# Mutating a helical minibinder against a STAS/SEC14 domain-containing protein

## The starting design

The starting design is a 93-residue minibinder that lays two helices against a STAS/SEC14 domain-containing protein from Alteromonadaceae. All structures and binding effects described here are computed, and would need to be confirmed by experiment.

Target sequence: MTDYQRVHGSVSIELQDRILILHAEGPANADLIQQYQHDVKHYRELLRGKPWGNLVVFYNEPLFPPDARELMYQSIQRSRESGMVAVAVVLSDVNSPLTVRHFWDAIYTHVDMPHDFFDSQDQACEWLKTFL

Starting binder sequence: SYLEEVIKAYRKEIKGLKRFIRFVKQEIQADRKEIKALRKQLRKAGKKDRKAIRKQLRKVEARLKYYKRFRKGLKRILQANRAKLRTLEALAQ

Predicted starting complex, target first:
């Protein structure tokens, strides 16, 4: 049981084959990232042992303060340990897309995670399949 | 036109940055309230509980300082985007 009293933002998770699809709406704080880490554990165990791809669709201001960023680094490392090989990002309804692109490029680069940005989920999915 | 599309993009960036800066300000305000509450608890705490309260207080105080620095950086990014927008708008005249 967790106490997420000040959660801001949302993440929904769905799995299609070996691609974990996230719909993430910001702005976000550390409580959201902790909730996400709890929620994603099940999927990491289902996917463990073989390569999988992460498709992330962002909305609004998918940005967060530095303590949430530190938790995100840890989360990405745990996903890598379970077999995540690449992340494809789609900026769907993002208010500051240049800032958001720079922000997430810096995060994935910091943890040495292969990633790229796409105009559509279909393009992102096709790119991820090249890793699987 | 291309220039008009770039101008619209920067206006959208500035609006989104302002929203996120407002969110960070709200988080700073929440930390200030938590610090105030922890200081009150510390004044009332027995000897057994004081160490734990001081530890949490130091943690939140450090987060507040970090968030203030982060917000300052966001404001610099906002100012840079505003300057770029002014240049683009001048070119469109």
């Amino acid at each position: 049981m967790t106490d997420y009293q000040r959660v801001h933002g949302s993440v929904s998770i769905e799995l299609q084959d070996r691609i974990l699809i996230l719909h993430a709406e910001g702005p976000a704080n550390a409580d959201l990232i902790q909730q996400y880490q709890h929620d994603v554990k099940h999927y990491r165990e289902l996917l463990r042992g073989k390569p999988w791809g992460n498709l992330v669709v962002f909305y609004n201001e998918p940005l967060f303060p530095p303590d949430a960023r530190e938790l995100m680094y840890q989360s990405i490392q745990r996903s890598r340990e379970s077999g995540m090989v690449a992340v494809a990002v789609v900026l769907s309804d993002v208010n500051s897309p240049l800032t958001v692109r720079h922000f997430w490029d810096a995060i994935y680069t910091h943890v040495d995670m292969p990633h790229d940005f796409f105009d559509s989920q279909d393009q992102a999915c096709e790119w991820l399949k090249t890793f699987l | 036109s291309y220039l008009e599309e770039v101008i619209k993009a920067y206006r959208k960036e500035i609006k989104g940055l302002k929203r996120f800066i407002r969110f960070v300000k709200q988080e700073i305000q929440a930390d200030r309230k938590e610090i105030k509450a922890l200081r009150k608890q510390l004044r009332k705490a027995g000897k057994k509980d004081r160490k734990a309260i001081r530890k949490q207080l130091r943690k939140v105080e450090a987060r507040l300082k970090y968030y203030k620095r982060f917000r300052k950086g966001l404001k610099r990014i906002l100012q840079a985007n505003r300057a770029k927008l002014r240049t683009l708008e001048a070119l469109a005249q």

Helix 1 supplies most of the interface. Near its beginning, Lys12 hydrogen-bonds to the backbone of target Val94, while Glu13 hydrogen-bonds to target Leu98 and Thr99. Further along, Phe20 rests on target Pro27, Leu63 and Phe64, and Phe23 lies against target His8, Pro27, Ala28 and Pro65. Binder Arg19 and Glu27 form salt bridges with target Glu61 and Arg6, respectively. From helix 2, Tyr66, Tyr67 and Phe70 cover the target stretch from Pro65 to Asp67.

Each candidate is made from the best design so far, called the parent, and is compared with it.

## Candidate 1: E27V

E27V, in helix 1, is predicted to strengthen binding. The glutamate's salt bridge with target Arg6 gives way to valine packing against target Tyr4, and the binder shifts. Its Tyr10 now reaches target Leu98 and its Leu17 backbone hydrogen-bonds to target Ser96, while its Lys12 loses the bond to target Val94. A compact nonpolar group may suit this spot better than an exposed ion pair, although the benefit could also come from the repositioning. This candidate becomes the parent.

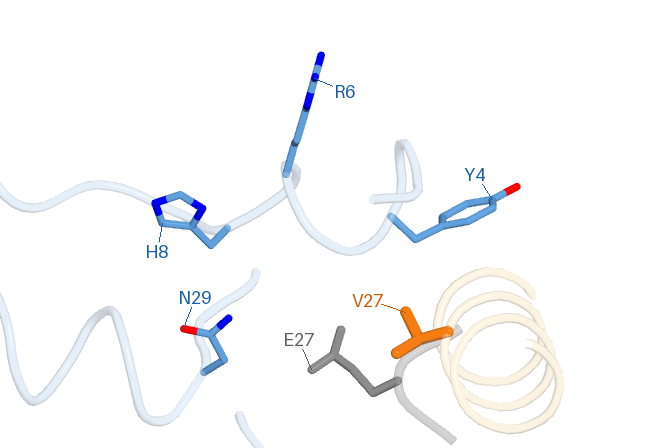
E27V near target Tyr4, Arg6, His8 and Asn29, with the old side chain in gray, the new one in orange and target residues in blue. The close-ups each come from a single predicted structure, whose polar contacts are dashed; a bond that most other predictions lack is treated as absent in the text.

## Candidate 2: K12M and F23L

With K12M and F23L together in helix 1, computed binding goes down sharply. In the parent, Lys12 only grazes target Asn95, whereas Phe23 sits against target Tyr4 and Pro27. The mutant cannot be placed reliably on the target. Loss of the aromatic face is a plausible cause, but the two mutations are not separated, and neither is kept.

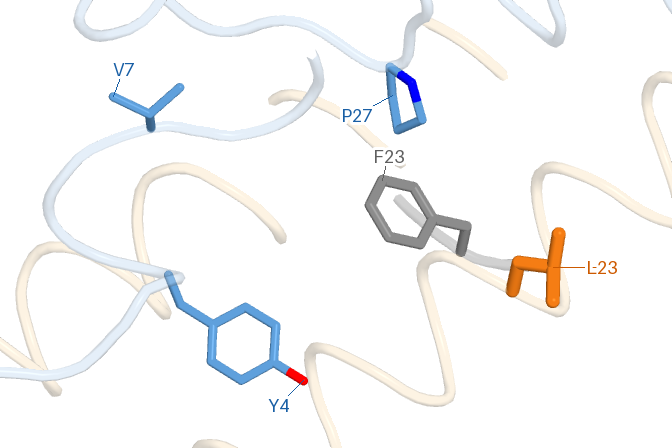
F23L beside target Tyr4, Val7 and Pro27.

## Candidate 3: R19V and F70Q

Combining R19V in helix 1 with F70Q in helix 2 gives a much poorer predicted binder. Arg19 makes only marginal contact with target Asn95 in the parent, but Phe70 covers target Leu63, Phe64 and Pro65. No dependable binding mode emerges for the mutant. A polar amide probably suits that nonpolar patch poorly, though valine's low helix propensity could also contribute.

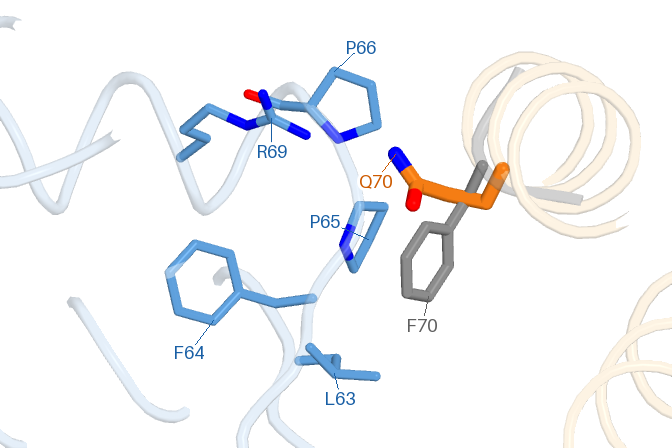
F70Q laid onto the parent's pose, near target Leu63, Phe64, Pro65 and Pro66.

## Candidate 4: Y66A

Y66A, in helix 2, is computed to be unfavorable. The tyrosine lies across target Pro66 and Asp67, which alanine can hardly reach. Helix 1 also loses contacts with target Thr2 and Tyr4. Aromatic rings pack well against proline, and this one may help steady the binder's overall position. The parent retains Tyr66.

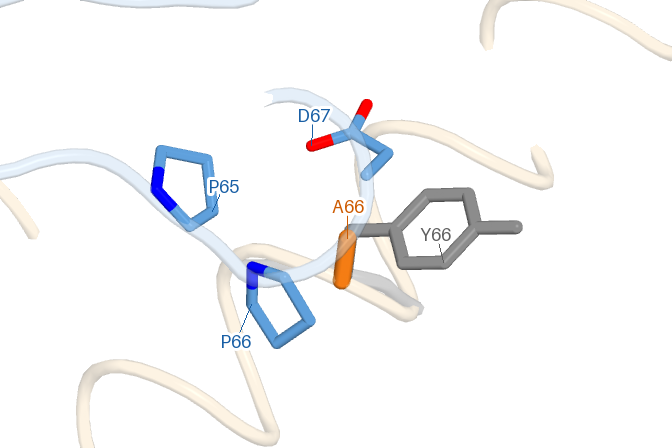
Y66A opposite target Pro65, Pro66 and Asp67.

## Candidate 5: E13D

Computed binding goes up with E13D in helix 1. Like glutamate, aspartate hydrogen-bonds to the backbone of target Leu98 and Thr99 and to the Thr99 side chain. It adds packing against Thr99 and a bond from its own backbone to target Ser96. Binder Ala9 also meets target Leu98, although Gln26 lets go of target Tyr4 and Leu17 of target Thr99.

Target Leu98 and Thr99 lie in the first turn of a helix, where free backbone NH groups welcome a carboxylate. The shorter side chain plausibly caps this helix while drawing the two proteins closer. E13D is carried forward.

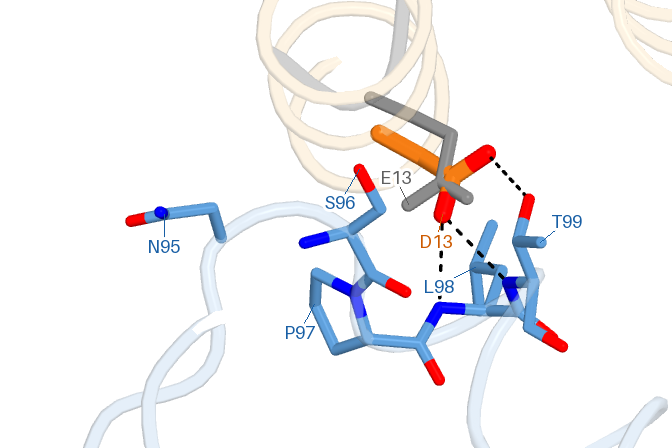
E13D against the target segment from Asn95 to Thr99.

## Candidate 6: R19K and K59R

The pair R19K and K59R is predicted to be beneficial. Both mutations preserve positive charge. Position 19, in helix 1, just brushes target Asn95 before and after, and position 59, in helix 2, has no persistent contact with the target in either form. Binder Leu17 regains its packing against target Thr99, but the contacts at the mutated sites do not explain the gain. Both mutations enter the parent.

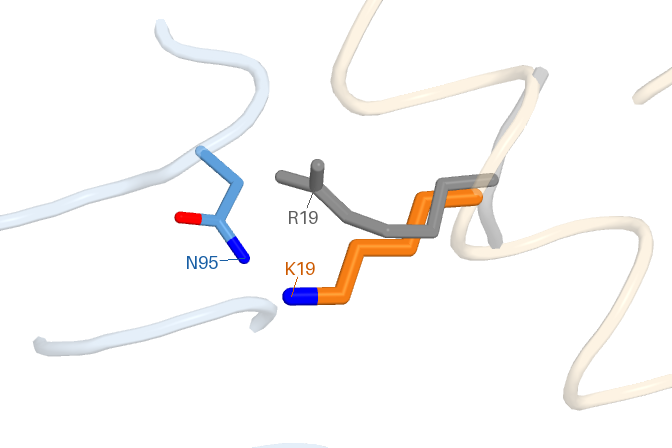
R19K near target Asn95.

## Candidate 7: D13E and R63F

D13E with R63F is predicted to weaken binding greatly. In the parent, Asp13 caps the target helix and Arg63, in helix 2, skims target Gln5; the mutant's placement is uncertain. Restoring glutamate reverses an earlier gain, yet earlier designs dock with Glu13. The phenylalanine or the combination may therefore share the blame.

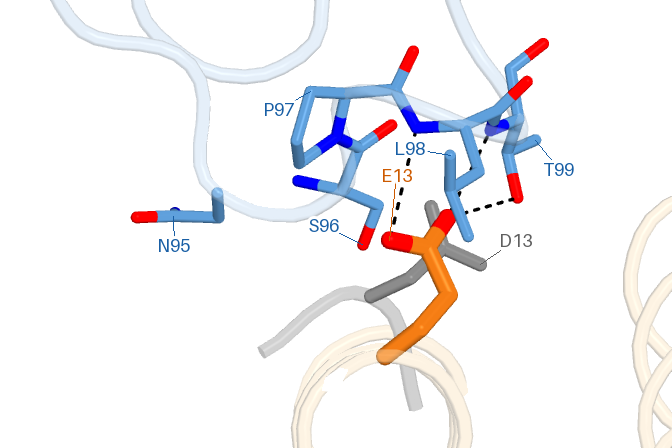
D13E beside target Ser96, Pro97, Leu98 and Thr99.

## Candidate 8: Y10W

Y10W, in helix 1, is computed to be strongly unfavorable. Tryptophan still leans on target Leu98, and binder Asn81 gains a hydrogen bond to target Thr99. However, binder Ala9 comes away from Leu98, and binder Leu17 and Ile77 from Thr99. The larger ring seems to keep its own contact at the expense of the surrounding fit, and Tyr10 stays.

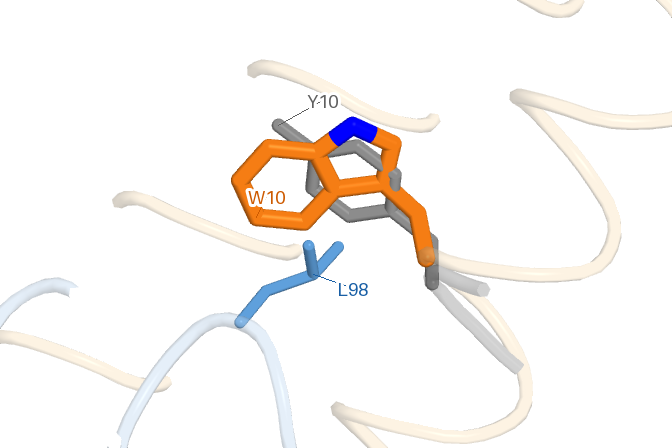
Y10W next to target Leu98.

## Candidate 9: D13H

The D13H mutant is a far poorer predicted binder. It has no well-defined position on the target, whereas the parent's Asp13 is hydrogen-bonded to target Ser96, Leu98 and Thr99. Histidine is bulkier and mostly neutral, so it probably cannot replace a small anion at the start of the target helix.

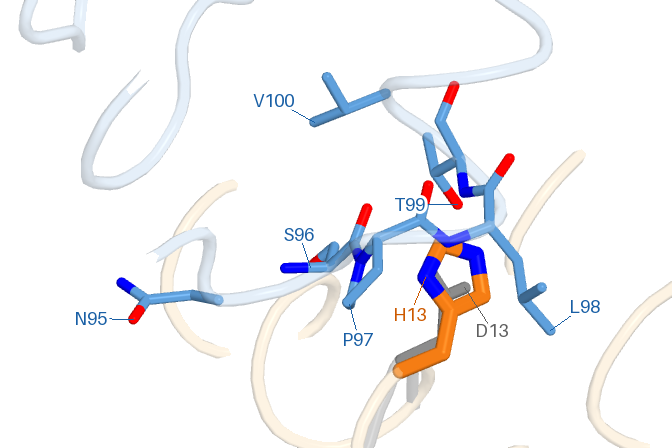
D13H superimposed on the parent's pose, with target Asn95 through Val100.

## Candidate 10: L74R

Computed binding falls steeply with L74R in helix 2. Leucine makes only glancing contact with target Leu63, yet with arginine the complex is no longer modelled with confidence. A long, charged side chain may be hard to accommodate beside this nonpolar patch, or it may disturb packing between the binder's helices. Light contact does not guarantee that a position is free to vary.

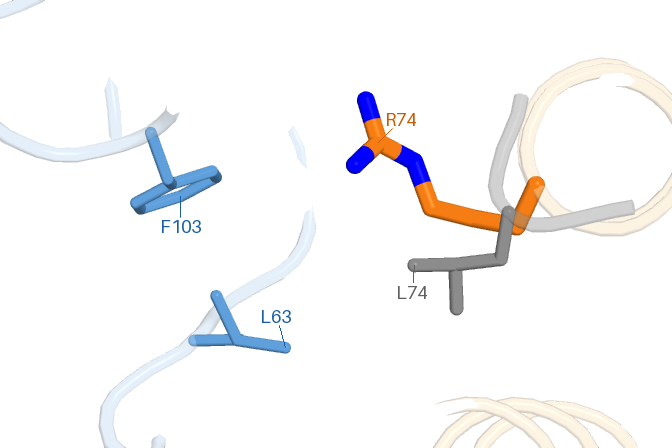
L74R near target Leu63 and Phe103.

## Candidate 11: F70M

F70M is predicted to be highly deleterious. Methionine keeps the phenylalanine's contacts with target Phe64 and Pro65 but misses Leu63. Nearby, binder Tyr66 leaves target Pro66 and Asp67 for Ala28, Asn29 and Pro65, and binder Tyr67 loses target Pro65. Hydrophobicity alone appears insufficient: the flat, rigid ring may both span the patch and keep its neighbors in place.

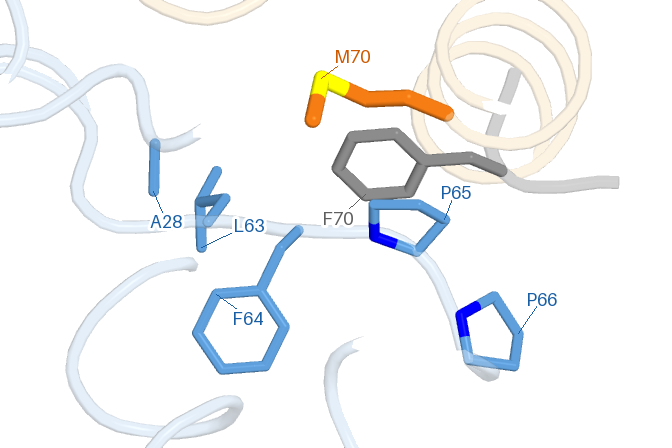
F70M among target Ala28, Leu63, Phe64, Pro65 and Pro66.

## Candidate 12: R69N and F70P

Introducing R69N and F70P into helix 2 is predicted to weaken binding severely. The parent's Arg69 rests on target Pro66, next to the patch under Phe70, while the mutant finds no convincing arrangement. Asparagine shortens the reach of one position, and proline removes the aromatic ring and a helical backbone hydrogen bond at the other. Either could matter.

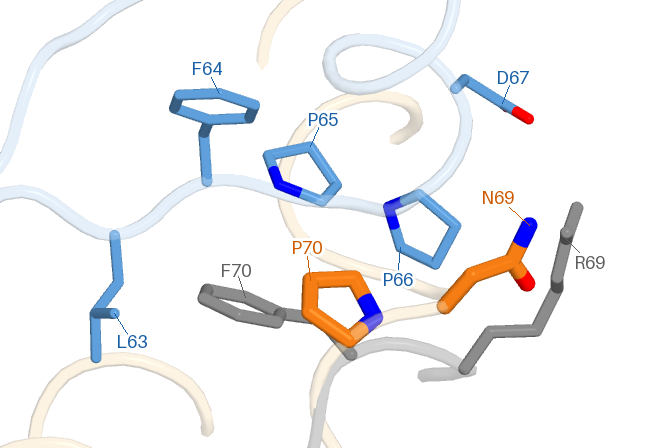
R69N and F70P facing the target stretch from Leu63 to Asp67.

## Candidate 13: V27L

V27L yields a much poorer predicted binder. Valine packs against target Tyr4, but leucine meets target Gln5 and Pro65 instead. Further along helix 1, Lys12 recovers its bond to target Val94, while Asp13 and Leu17 lose their backbone hydrogen bonds to target Ser96. This partly resembles the starting arrangement with Glu27, suggesting that a longer side chain here seats the whole helix less well.

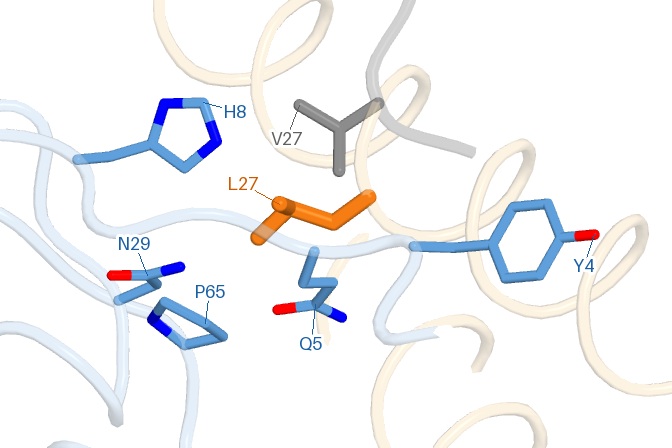
V27L with target Tyr4, Gln5, His8, Asn29 and Pro65.

## Candidate 14: Y10F and D13G

Together, Y10F and D13G are computed to be very unfavorable. The first removes the hydroxyl from the ring lying on target Leu98, and the second removes the carboxylate that bonds to target Leu98 and Thr99. The resulting complex is too uncertain to interpret. Losing the cap and placing flexible glycine in a helix seems the likelier cause, but Y10F is not tested alone.

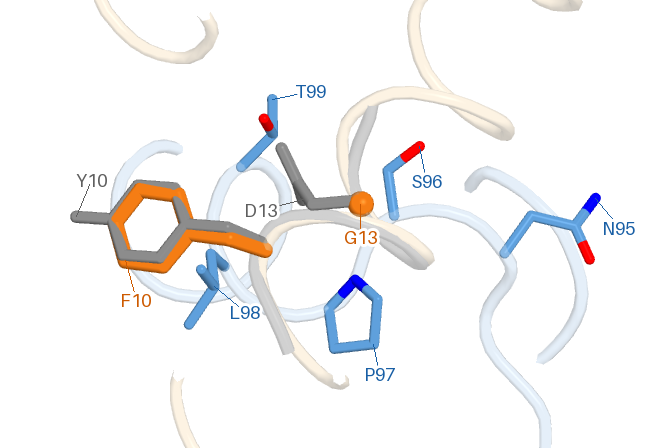
Y10F and D13G laid onto the parent's pose, beside target Asn95 through Thr99.

## Candidate 15: F70R

F70R sends computed binding far down. It puts a charged group where phenylalanine covers target Leu63, Phe64 and Pro65, and no reliable docking results. Those nonpolar side chains presumably offer nothing to repay the cost of stripping water from arginine.

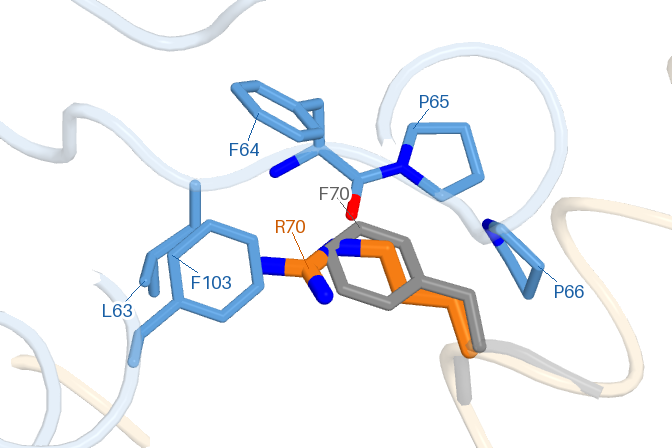
F70R overlaid on the parent's pose, near target Leu63, Phe64, Pro65, Pro66 and Phe103.

## Candidate 16: R63Q

R63Q, in helix 2, is predicted to be roughly neutral. Arginine lightly touches target Gln5, and glutamine makes a similarly faint contact with target Tyr4. The positive charge appears dispensable at this edge of the interface. With no clear gain, the parent keeps Arg63.

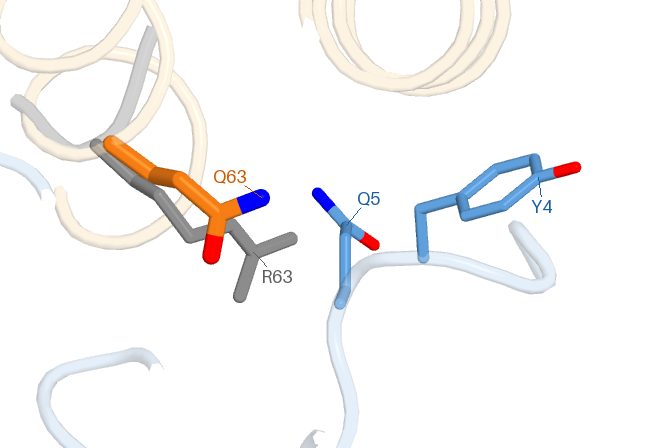
R63Q near target Tyr4 and Gln5.

## Candidate 17: D13N and F70E

D13N combined with F70E is predicted to be strongly deleterious. Asparagine removes the charge from the group capping target Leu98 and Thr99, while glutamate brings a charge to the nonpolar patch around target Phe64. The mutant has no trustworthy pose. Because other replacements of Phe70 are very costly on their own, this result cannot tell us whether Asn13 would be tolerated.

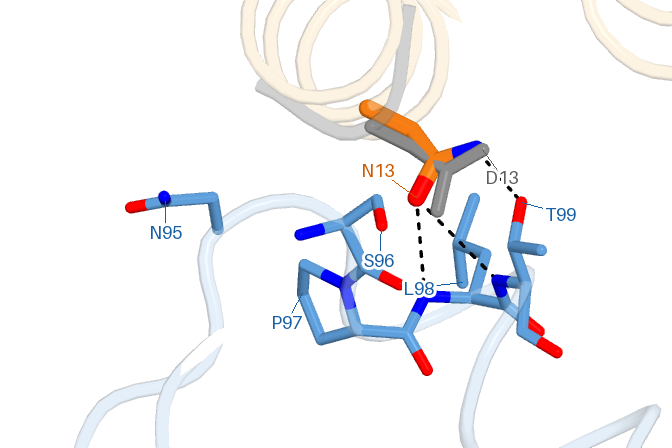
D13N beside the target segment from Asn95 to Thr99.

## The best design

The best design is candidate 6, which carries E13D, R19K, E27V and K59R. It is a far better predicted binder than the starting design, and its interface is modelled with confidence.

Final binder sequence: SYLEEVIKAYRKDIKGLKKFIRFVKQVIQADRKEIKALRKQLRKAGKKDRKAIRKQLRRVEARLKYYKRFRKGLKRILQANRAKLRTLEALAQ

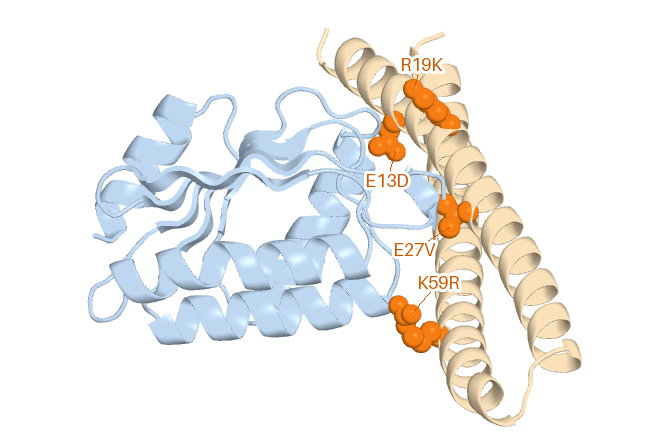
The whole final complex, with the target in pale blue, the binder in pale orange and side chains that differ from the start as orange spheres.

## What this target wants from a binder

The predictions favor a short carboxylate at binder position 13, where aspartate caps the target helix at Leu98 and Thr99. Binder Ala9, Tyr10, Leu17 and Ile77 pack around this site. Glutamate at 13 does less well, and histidine at 13 or tryptophan at 10 does far worse.

On the target stretch from Leu63 to Asp67, the predictions favor aromatic rings: binder Phe70 over Leu63, Phe64 and Pro65, and binder Tyr66 over Pro66 and Asp67. The binder's Phe20, Phe23 and Tyr67 extend this aromatic face, although their individual contributions are untested. At binder position 27, compact valine against target Tyr4 is preferred to both glutamate and leucine.

The changes to avoid, by these estimates, are those that replace the ring at 70 with a flexible or charged chain, trim the ring at 66, put arginine at 74, or enlarge the side chains at 10, 13 and 27. There appears to be more freedom at the periphery, where positions 19 and 59 accept a paired exchange of basic residues and position 63 accepts glutamine.